# Side-chain replacements in a nanobody against BCTnown

The target is the bacterial protein BCTnown: MKYLSDFTQEKQTALFKETGAFFAFSQQQFEESKVEGVDYVSLVAGLVVPKENAKRLIEELEKINIEGVNNDLDEHGKKAIIRRELFNHECFYTGDISDCVDKLASYKITEEEIQAHYEYILKTEDVD

The starting nanobody (both chains are numbered sequentially): QVQLVESGGGVVQTGDSLMLSCTVSGHISIYDMLGWFRQTPRKQREFVAAITVIMGSKIYGNSVKGRFTVSRDNAKNMVYLRMNSLKPEDTAVYFCAVADLIVDLGDRLKSVKYWGQGTQVTVSS

Co-folded model of the target and the binder:
Amino acid sequence: MKYLSDFTQEKQTALFKETGAFFAFSQQQFEESKVEGVDYVSLVAGLVVPKENAKRLIEELEKINIEGVNNDLDEHGKKAIIRRELFNHECFYTGDISDCVDKLASYKITEEEIQAHYEYILKTEDVD
Amino acid sequence: QVQLVESGGGVVQTGDSLMLSCTVSGHISIYDMLGWFRQTPRKQREFVAAITVIMGSKIYGNSVKGRFTVSRDNAKNMVYLRMNSLKPEDTAVYFCAVADLIVDLGDRLKSVKYWGQGTQVTVSS
């Protein structure tokens, strides 16, 4: 079963190459990866990009994510995705669905839908 | 022209949970992030957590990762900070903030465009 990154990773990698974006989590990593004479800005989480490409990067990342979510829904459907994320976030171990609710907000899958499927799986499956 | 009003601060015991709320009034774009900073006397404001408007990505400061959760309700124009497993070290004034997602390198505090007035959180031993 695919995850969201399987629908988005190839396009995201190509976009980073096209825009000159890269991750740097230290000054040393930044100095090793930068191109001389280029003004960089940062986005959160260590992502840096040439200033002239920053808005394009943000806009295209949004498009890639939306397309990825739609493709995931088309291939798997809501119930399979909810199940996948409940296990991926260890919700049956913790008894807490909040990470899954946060992840699936962009899918327009409500907390009520997630809770209902969580309870269904608890009754019908061995979740160990 | 963005206004931020925090609520939910108070006095709690070590190990307790608390949820802060921030009402956001005004225009917010895909080029923004919404979040929380905190400040103790004689220190610079410390980044706590943020959520990007684009895709809703969440970022946490190292001292709160795993204990705090930031979230957003677009319909109500609210940003939340749920704080679990509170420690005396979490005692601070907590500020809601709107920041540019795009920042000049090394300039985290200058990326903030709007600050709330702050709400006090005090964690007793």
């Amino acid at each position: 079963m695919k995850y969201l990154s399987d629908f988005t990773q190839e396009k995201q990698t190509a976009l980073f190459k096209e825009t000159g974006a890269f991750f740097a989590f230290s000054q040393q990593q930044f100095e090793e990866s930068k191109v001389e004479g280029v003004d960089y800005v940062s986005l959160v989480a260590g992502l840096v990009v040439p200033k002239e490409n920053a808005k394009r990067l943000i806009e295209e990342l949004e498009k890639i994510n939306i397309e990825g979510v739609n493709n995931d829904l088309d291939e798997h459907g809501k119930k399979a995705i909810i199940r996948r994320e409940l296990f991926n976030h260890e919700c049956f171990y913790t008894g807490d669905i909040s990470d899954c609710v946060d992840k699936l907000a962009s899918y327009k899958i409500t907390e009520e839908e997630i809770q209902a499927h969580y309870e269904y799986i608890l009754k019908t499956e061995d979740v160990d | 022209q963005v206004q931020l009003v925090e609520s939910g601060g108070g006095v709690v015991q070590t190990g307790d949970s608390l949820m802060l709320s921030c009402t956001v009034s005004g225009h917010i774009s895909i080029y923004d992030m919404l979040g929380w900073f905190r400040q103790t006397p004689r220190k610079q404001r410390e980044f706590v957590a943020a959520i990007t408007v684009i895709m809703g990505s969440k970022i946490y400061g190292n001292s709160v990762k795993g204990r705090f959760t930031v979230s957003r309700d677009n319909a109500k124009n609210m940003v939340y900070l749920r704080m679990n497993s509170l420690k005396p070290e979490d005692t601070a004034v907590y500020f809601c903030a709107v920041a540019d997602l795009i920042v000049d390198l090394g300039d985290r505090l200058k990326s903030v465009k709007y600050w709330g007035q702050g709400t006090q959180v005090t964690v007793s031993s």

All structures and binding outcomes here are computed predictions, and none has been measured.

1. Q: Is it correct to say that the Tyr31Ser variant outperforms the starting design in predicted binding? A: Incorrect; it underperforms by a wide margin. In the binder's CDR1, Tyr31 lies against the target's helical Lys55, Ile58 and Glu59, and hydrogen-bonds to Glu59. With serine, no reliable pose emerges. Serine keeps a hydroxyl, but probably lacks both the reach for that bond and the surface to cover the helix.

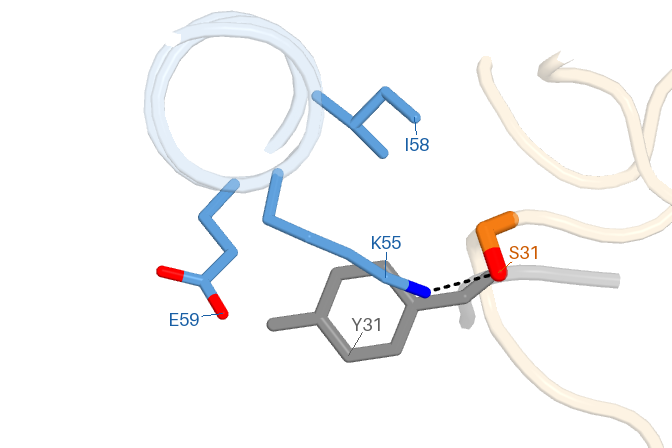
Tyr31Ser beside the target's Lys55, Ile58 and Glu59, with the old side chain gray, the new one orange and target residues blue. Only one of the repeated predictions is pictured each time, with dashes for its possible hydrogen bonds; the text goes by what most predictions agree on, which may be fewer bonds.

2. Q: Leu101Arg: keep or toss, going by predicted binding? A: Toss; it gets much worse. Leu101, in CDR3, rests on a hydrophobic patch formed by the target's Leu43, Val44 and Ile58. The arginine variant cannot be placed with confidence, plausibly because a long, charged side chain is costly to bury among these nonpolar groups.

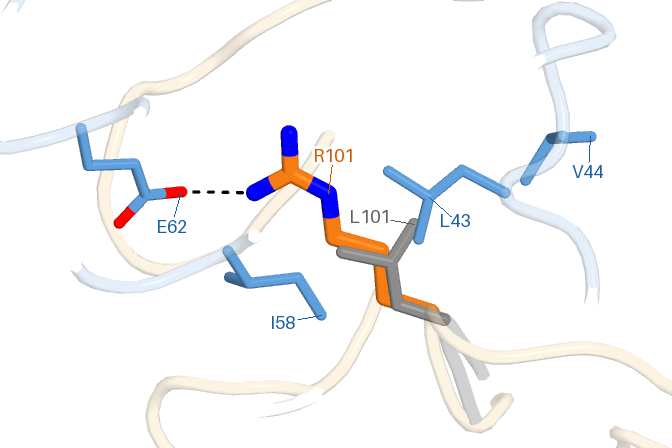
Leu101Arg with the target's Leu43, Val44, Ile58 and Glu62.

3. Q: Should I expect Ile54Tyr to leave binding intact, or change it? A: Expect it to stay roughly intact. Ile54, in CDR2, touches the target's Ile58 and Glu62. Tyrosine keeps both and reaches Leu61, while the binder's Val103 settles against the target's Ser42. There seems to be room for a ring, but the added contact brings no clear benefit, so isoleucine stays.

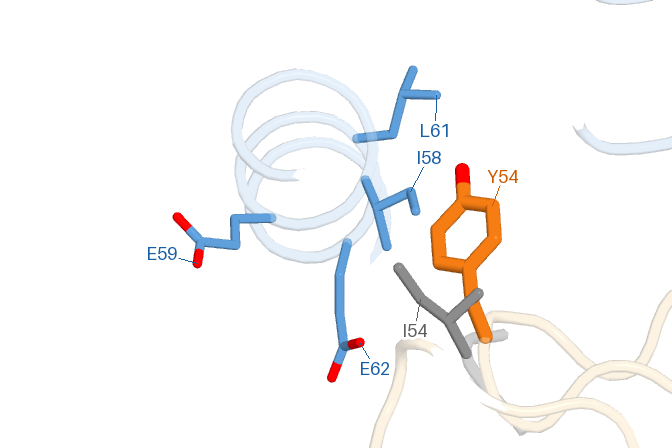
Ile54Tyr with the target's Ile58, Glu59, Leu61 and Glu62.

4. Q: True or false: Tyr31His together with Leu105Phe strengthens predicted binding. A: False; it gets weaker. Tyr31 normally bonds to the target's Glu59, while Leu105 in CDR3 nestles against the target's Phe30 and the strand residues Tyr40, Val41 and Ser42. The variant has no dependable pose. Histidine may fall short of the glutamate, or phenylalanine may crowd the leucine's site, but the two effects cannot be separated.

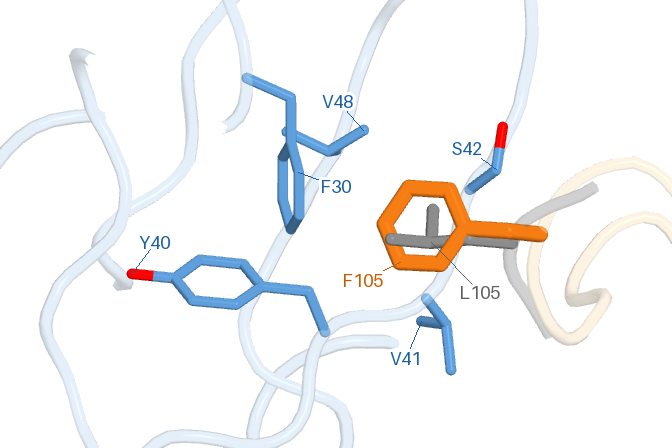
Leu105Phe with the target's Phe30, Tyr40, Val41, Ser42 and Val48.

5. Q: If the binder carried Gly56Asn and Leu109Ala, would its predicted binding get stronger? A: Yes, it would, and this variant becomes the baseline. Gly56 in CDR2 has no lasting contact, whereas asparagine just grazes the target's Asp102 and Ala105. CDR3 position 109 makes no stable contact as either leucine or alanine, and the binder's Leu101 loses touch with the target's Val44. These small shifts do not explain the gain, and neither replacement can take sole credit.

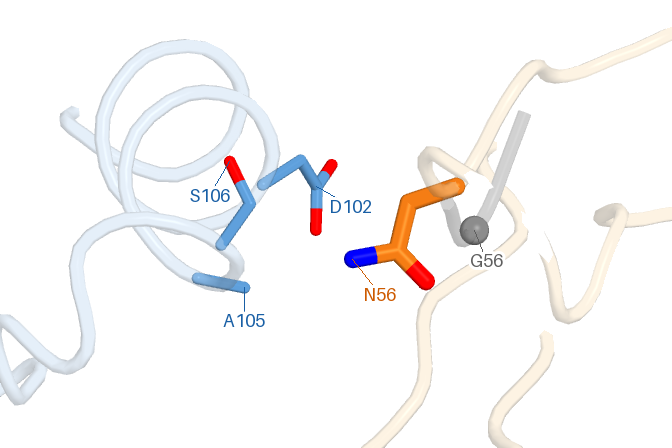
Gly56Asn with the target's Asp102, Ala105 and Ser106.

6. Q: Is it correct to say that Thr52Ile beats the baseline in modelled binding? A: Incorrect; it does worse. Thr52 in CDR2 only brushes the target's Val44. Isoleucine presses on it more fully, and the binder's Ile54 gains contact with the target's Glu59. However, the binder's Ile30 comes away from the target's Ile58, Glu59 and Glu62. The extra bulk may shift the binder enough to trade a small local gain for a larger loss in CDR1.

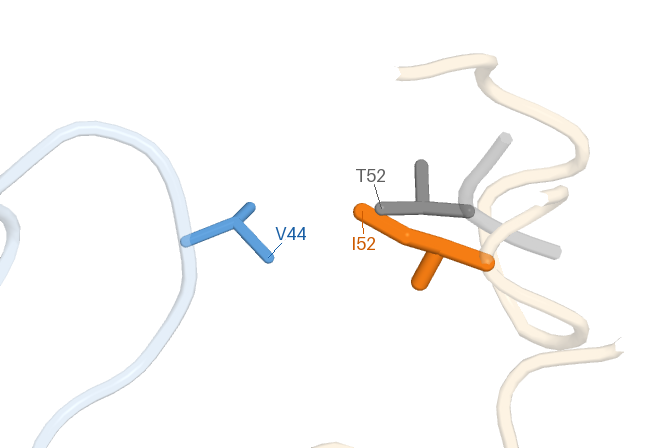
Thr52Ile beside the target's Val44.

7. Q: Val103Lys: keep or toss, as far as predicted binding goes? A: Either, since it hardly changes; the baseline keeps valine. This CDR3 residue forms a backbone-to-backbone hydrogen bond with the target's Ser42. Lysine preserves the bond but gives up valine's packing there, and the binder's Arg108 loses its hydrogen bond to the backbone of the target's Leu43. The position seems to work mainly through its main chain, which would explain the tolerance.

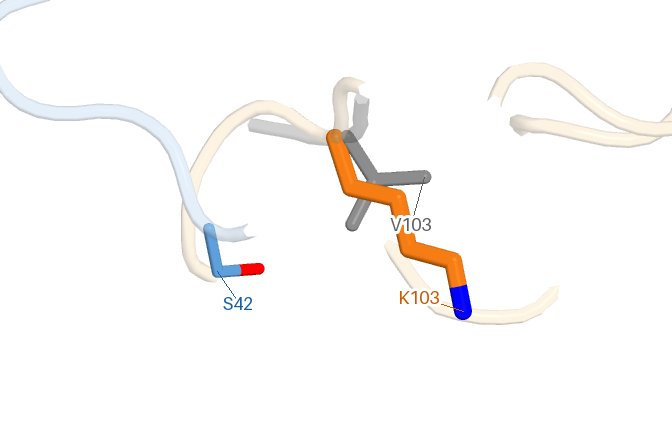
Val103Lys beside the target's Ser42.

8. Q: Should I expect Ile102Thr to preserve binding, or change it? A: Expect a large change for the worse. The binder's Ile102, in CDR3, fits between Val41 on the target's strand and Ala54 and Ile58 on its helix. With threonine, the prediction settles on no convincing arrangement. Threonine is also branched, but it is shorter and carries a hydroxyl, both likely drawbacks in a nonpolar site.

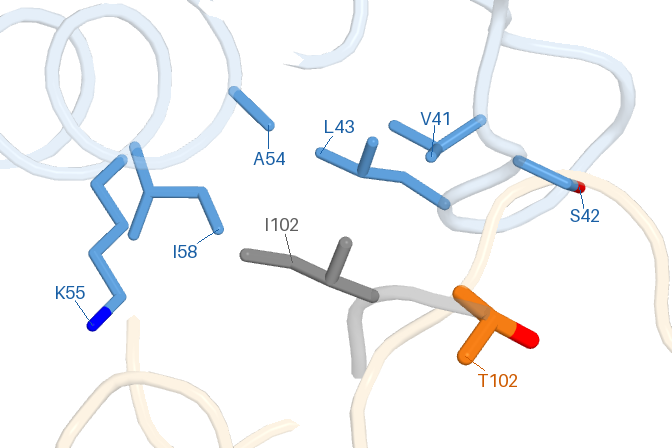
Ile102Thr, with the variant laid onto the earlier design's pose, among the target's Val41, Ser42, Leu43, Ala54, Lys55 and Ile58.

9. Q: True or false: Ile102Val improves computed binding. A: False; it gets much weaker. Valine still meets the target's Val41 and Ala54 but no longer reaches Ile58. Packing is also lost between the binder's Met33 and the target's Val44, and between the binder's Lys58 and the target's Asp102. Since valine is nonpolar, threonine's hydroxyl is probably not the whole story: this site appears to need isoleucine's full length.

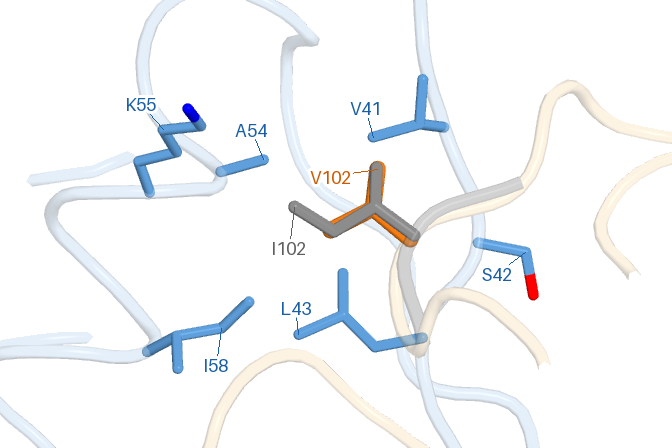
Ile102Val among the target's Val41, Ser42, Leu43, Ala54, Lys55 and Ile58.

10. Q: If the binder carried Ile54Val, would it be predicted to bind more strongly? A: Yes, and the replacement joins the baseline. By now Ile54 touches the target's Ile58, Leu61 and Glu62. Valine keeps them all, and the neighboring binder residue Met55 gains contact with Leu61. Tyrosine was tolerated here, so simple crowding is an unlikely explanation; the smaller side chain may instead let the loop settle more snugly on the helix.

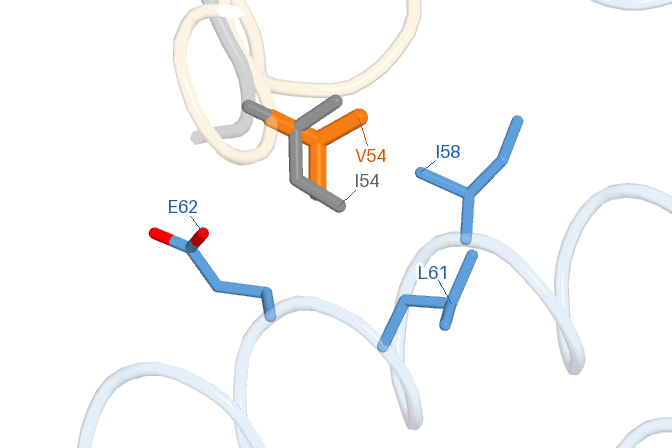
Ile54Val with the target's Ile58, Leu61 and Glu62.

11. Q: Is it correct to say that Met55Gly outperforms the baseline in predicted binding? A: Incorrect; it falls far behind. Met55 in CDR2 lies along the target's helical Leu61 and Asn65, and glycine makes no persistent contact in its place. Removing the side chain probably uncovers that hydrophobic leucine, and glycine's flexibility may loosen the loop too.

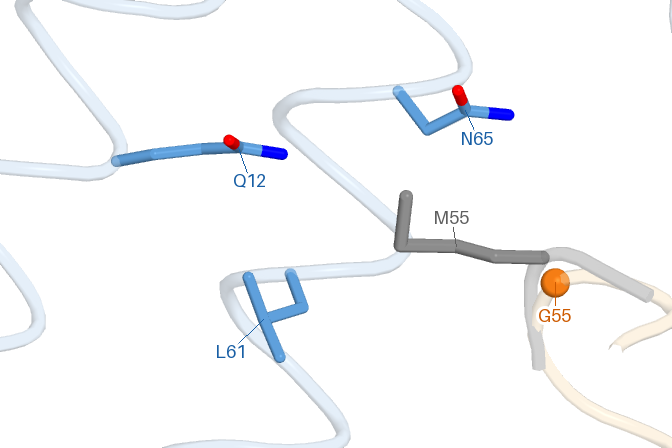
Met55Gly with the target's Gln12, Leu61 and Asn65.

12. Q: Met55Gly combined with Val103Thr: keep or toss, on predicted binding? A: Toss; it worsens sharply. Glycine again abandons the target's Leu61 and Asn65. Threonine retains the main-chain bond to the target's Ser42 and adds a hydrogen bond to that residue's backbone. Meanwhile, the binder's Asp104 loses its salt bridge to the target's Lys51, and the binder's Leu105 leaves the target's Tyr40. Met55Gly alone is enough for a large drop, so we learn only that threonine does not rescue it.

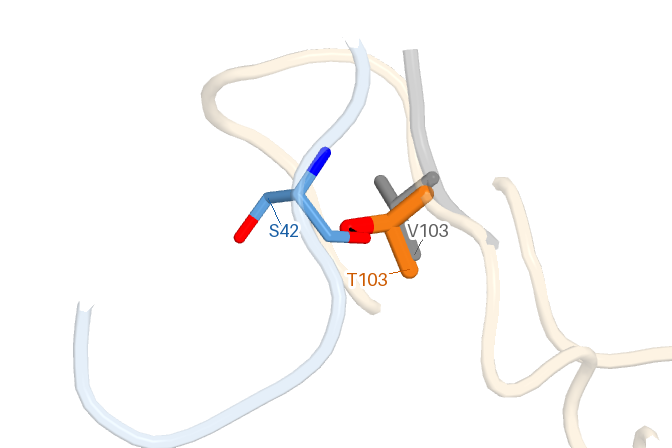
Val103Thr beside the target's Ser42.

13. Q: Should I expect Ile59Phe to alter binding, or leave it intact? A: Expect it to remain about the same. Ile59 in CDR2 leans on the target's Val44, and phenylalanine does likewise without finding new partners. Either hydrophobic side chain seems able to cover this part of the strand. The baseline retains isoleucine.

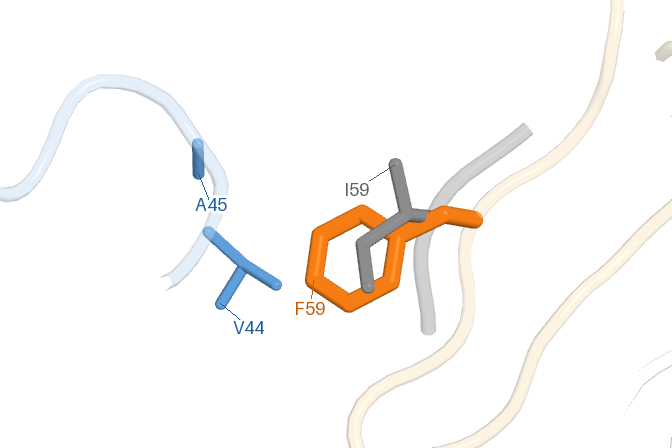
Ile59Phe with the target's Val44 and Ala45.

14. Q: True or false: Thr52Val strengthens modelled binding. A: True, and this variant is the new baseline. Like threonine, valine only skims the target's Val44. The gains appear at the target's Asp102: the binder's Asn56 now hydrogen-bonds to its side chain and backbone, and framework residue Ser71 rests against it. Valine swaps a hydroxyl for a methyl without adding isoleucine's bulk, which may seat CDR2 better, though that link is indirect.

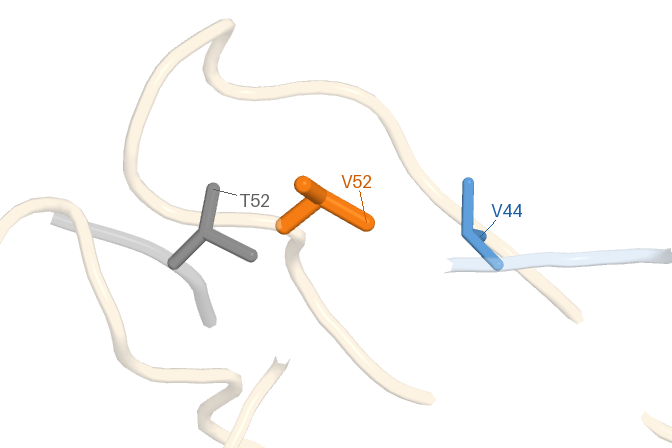
Thr52Val beside the target's Val44.

15. Q: If the binder carried Asn56Gln and Leu105Ile, would its predicted binding get stronger? A: No, it would weaken instead. The longer glutamine trades the hydrogen bonds with the target's Asp102 for a bond to Ser106. Isoleucine stays on the target's Tyr40, Val41 and Ser42, but exchanges Phe30 for Val48. The binder's Val103 and Arg108 regain their contacts with the target's strand, without making up the difference. Either lost interaction could be responsible.

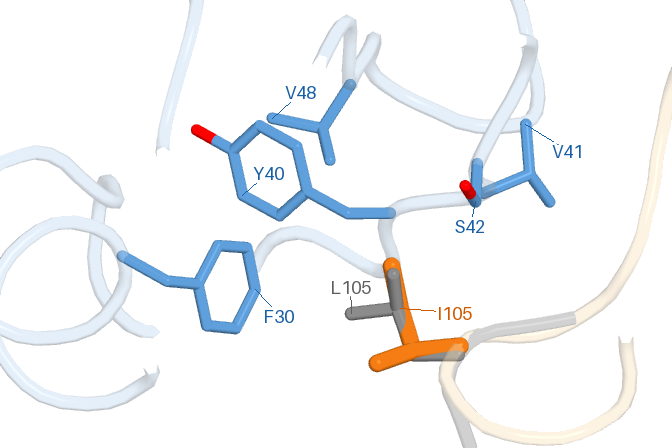
Leu105Ile with the target's Phe30, Tyr40, Val41, Ser42 and Val48.

16. Q: Is it correct to say that Ile30Val surpasses the baseline in computed binding? A: Incorrect; it is far weaker. Ile30 in CDR1 spans the target's Ile58, Glu59 and Glu62, while valine reaches only Glu62. The binder also loses Asn56's bond to the side chain of the target's Asp102 and Asp104's salt bridge to the target's Lys51, although its Val103 and Arg108 pick up strand contacts. As at binder position 102, a shorter side chain that misses the target's Ile58 seems to unsettle the wider interface.

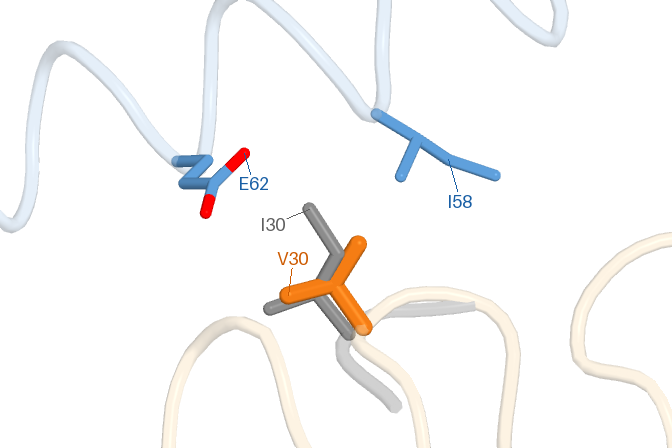
Ile30Val, with the old binder laid onto the new pose, beside the target's Ile58 and Glu62.

17. Q: Val52Gln with Leu101Ile: keep or toss, judging by predicted binding? A: Toss; it drops steeply. In the baseline, Val52 lightly touches the target's Val44, and Leu101 sits on the target's Leu43 and Ile58. The variant yields no trustworthy pose. Glutamine may be too long and polar for its spot, or isoleucine's earlier branch may spoil the leucine's fit. Neither is tested alone, so the cause stays open.

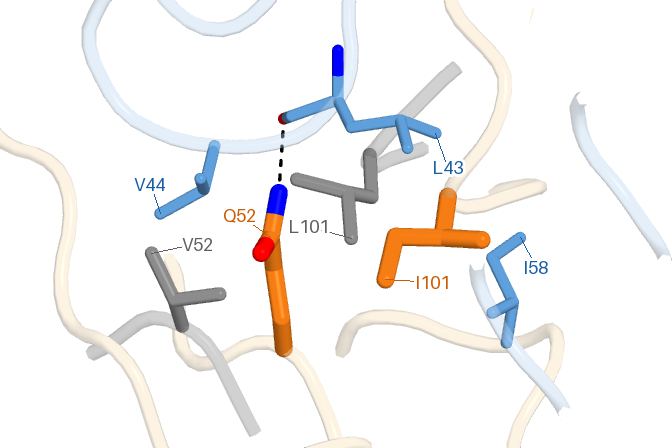
Leu101Ile and Val52Gln with the target's Leu43, Val44 and Ile58.

The best design overall is variant 14, which carries Thr52Val, Ile54Val, Gly56Asn and Leu109Ala. It has a confidently modelled interface and is predicted to bind far better than the starting nanobody.

Its sequence: QVQLVESGGGVVQTGDSLMLSCTVSGHISIYDMLGWFRQTPRKQREFVAAIVVVMNSKIYGNSVKGRFTVSRDNAKNMVYLRMNSLKPEDTAVYFCAVADLIVDLGDRAKSVKYWGQGTQVTVSS

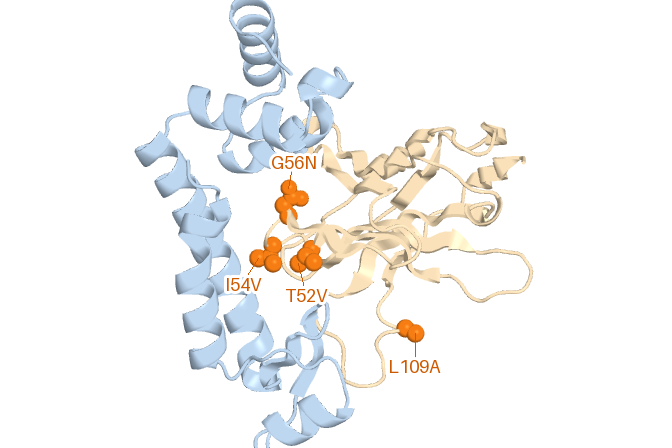
The final complex, with the target pale blue, the binder pale orange and the side chains that differ from the start as orange spheres.

So what does BCTnown want from a binder? The predictions favor close-fitting hydrophobic cover of the helix around its Ile58 and the nearby strand. On the binder, that means full-length isoleucines at 30 and 102, leucine at 101, and tyrosine at 31 to add a hydrogen bond to the target's Glu59. In CDR2 they favor compact valines at 52 and 54, with Met55 covering the target's Leu61. Binder position 59 accepts isoleucine or phenylalanine, and 103 tolerates lysine with its backbone bond to the target's Ser42 intact.

The favored design also has the binder's Leu105 against the target's Phe30 and its Asn56 bonded to the target's Asp102, though both are only tested alongside other replacements. Salt bridges complete the modelled interface: binder Lys58 to target Asp102, binder Asp104 to target Lys51, and framework Lys76 and Arg82 to the target's Glu111 and Asp96/Asp99, respectively. Their individual contributions are untested.

The predictions argue against shortening binder residues 30, 31, 55 or 102, putting a charge at 101, or enlarging 52. They give little reason to add a contact for its own sake, and favor side chains that fit while leaving the rest of the interface in place.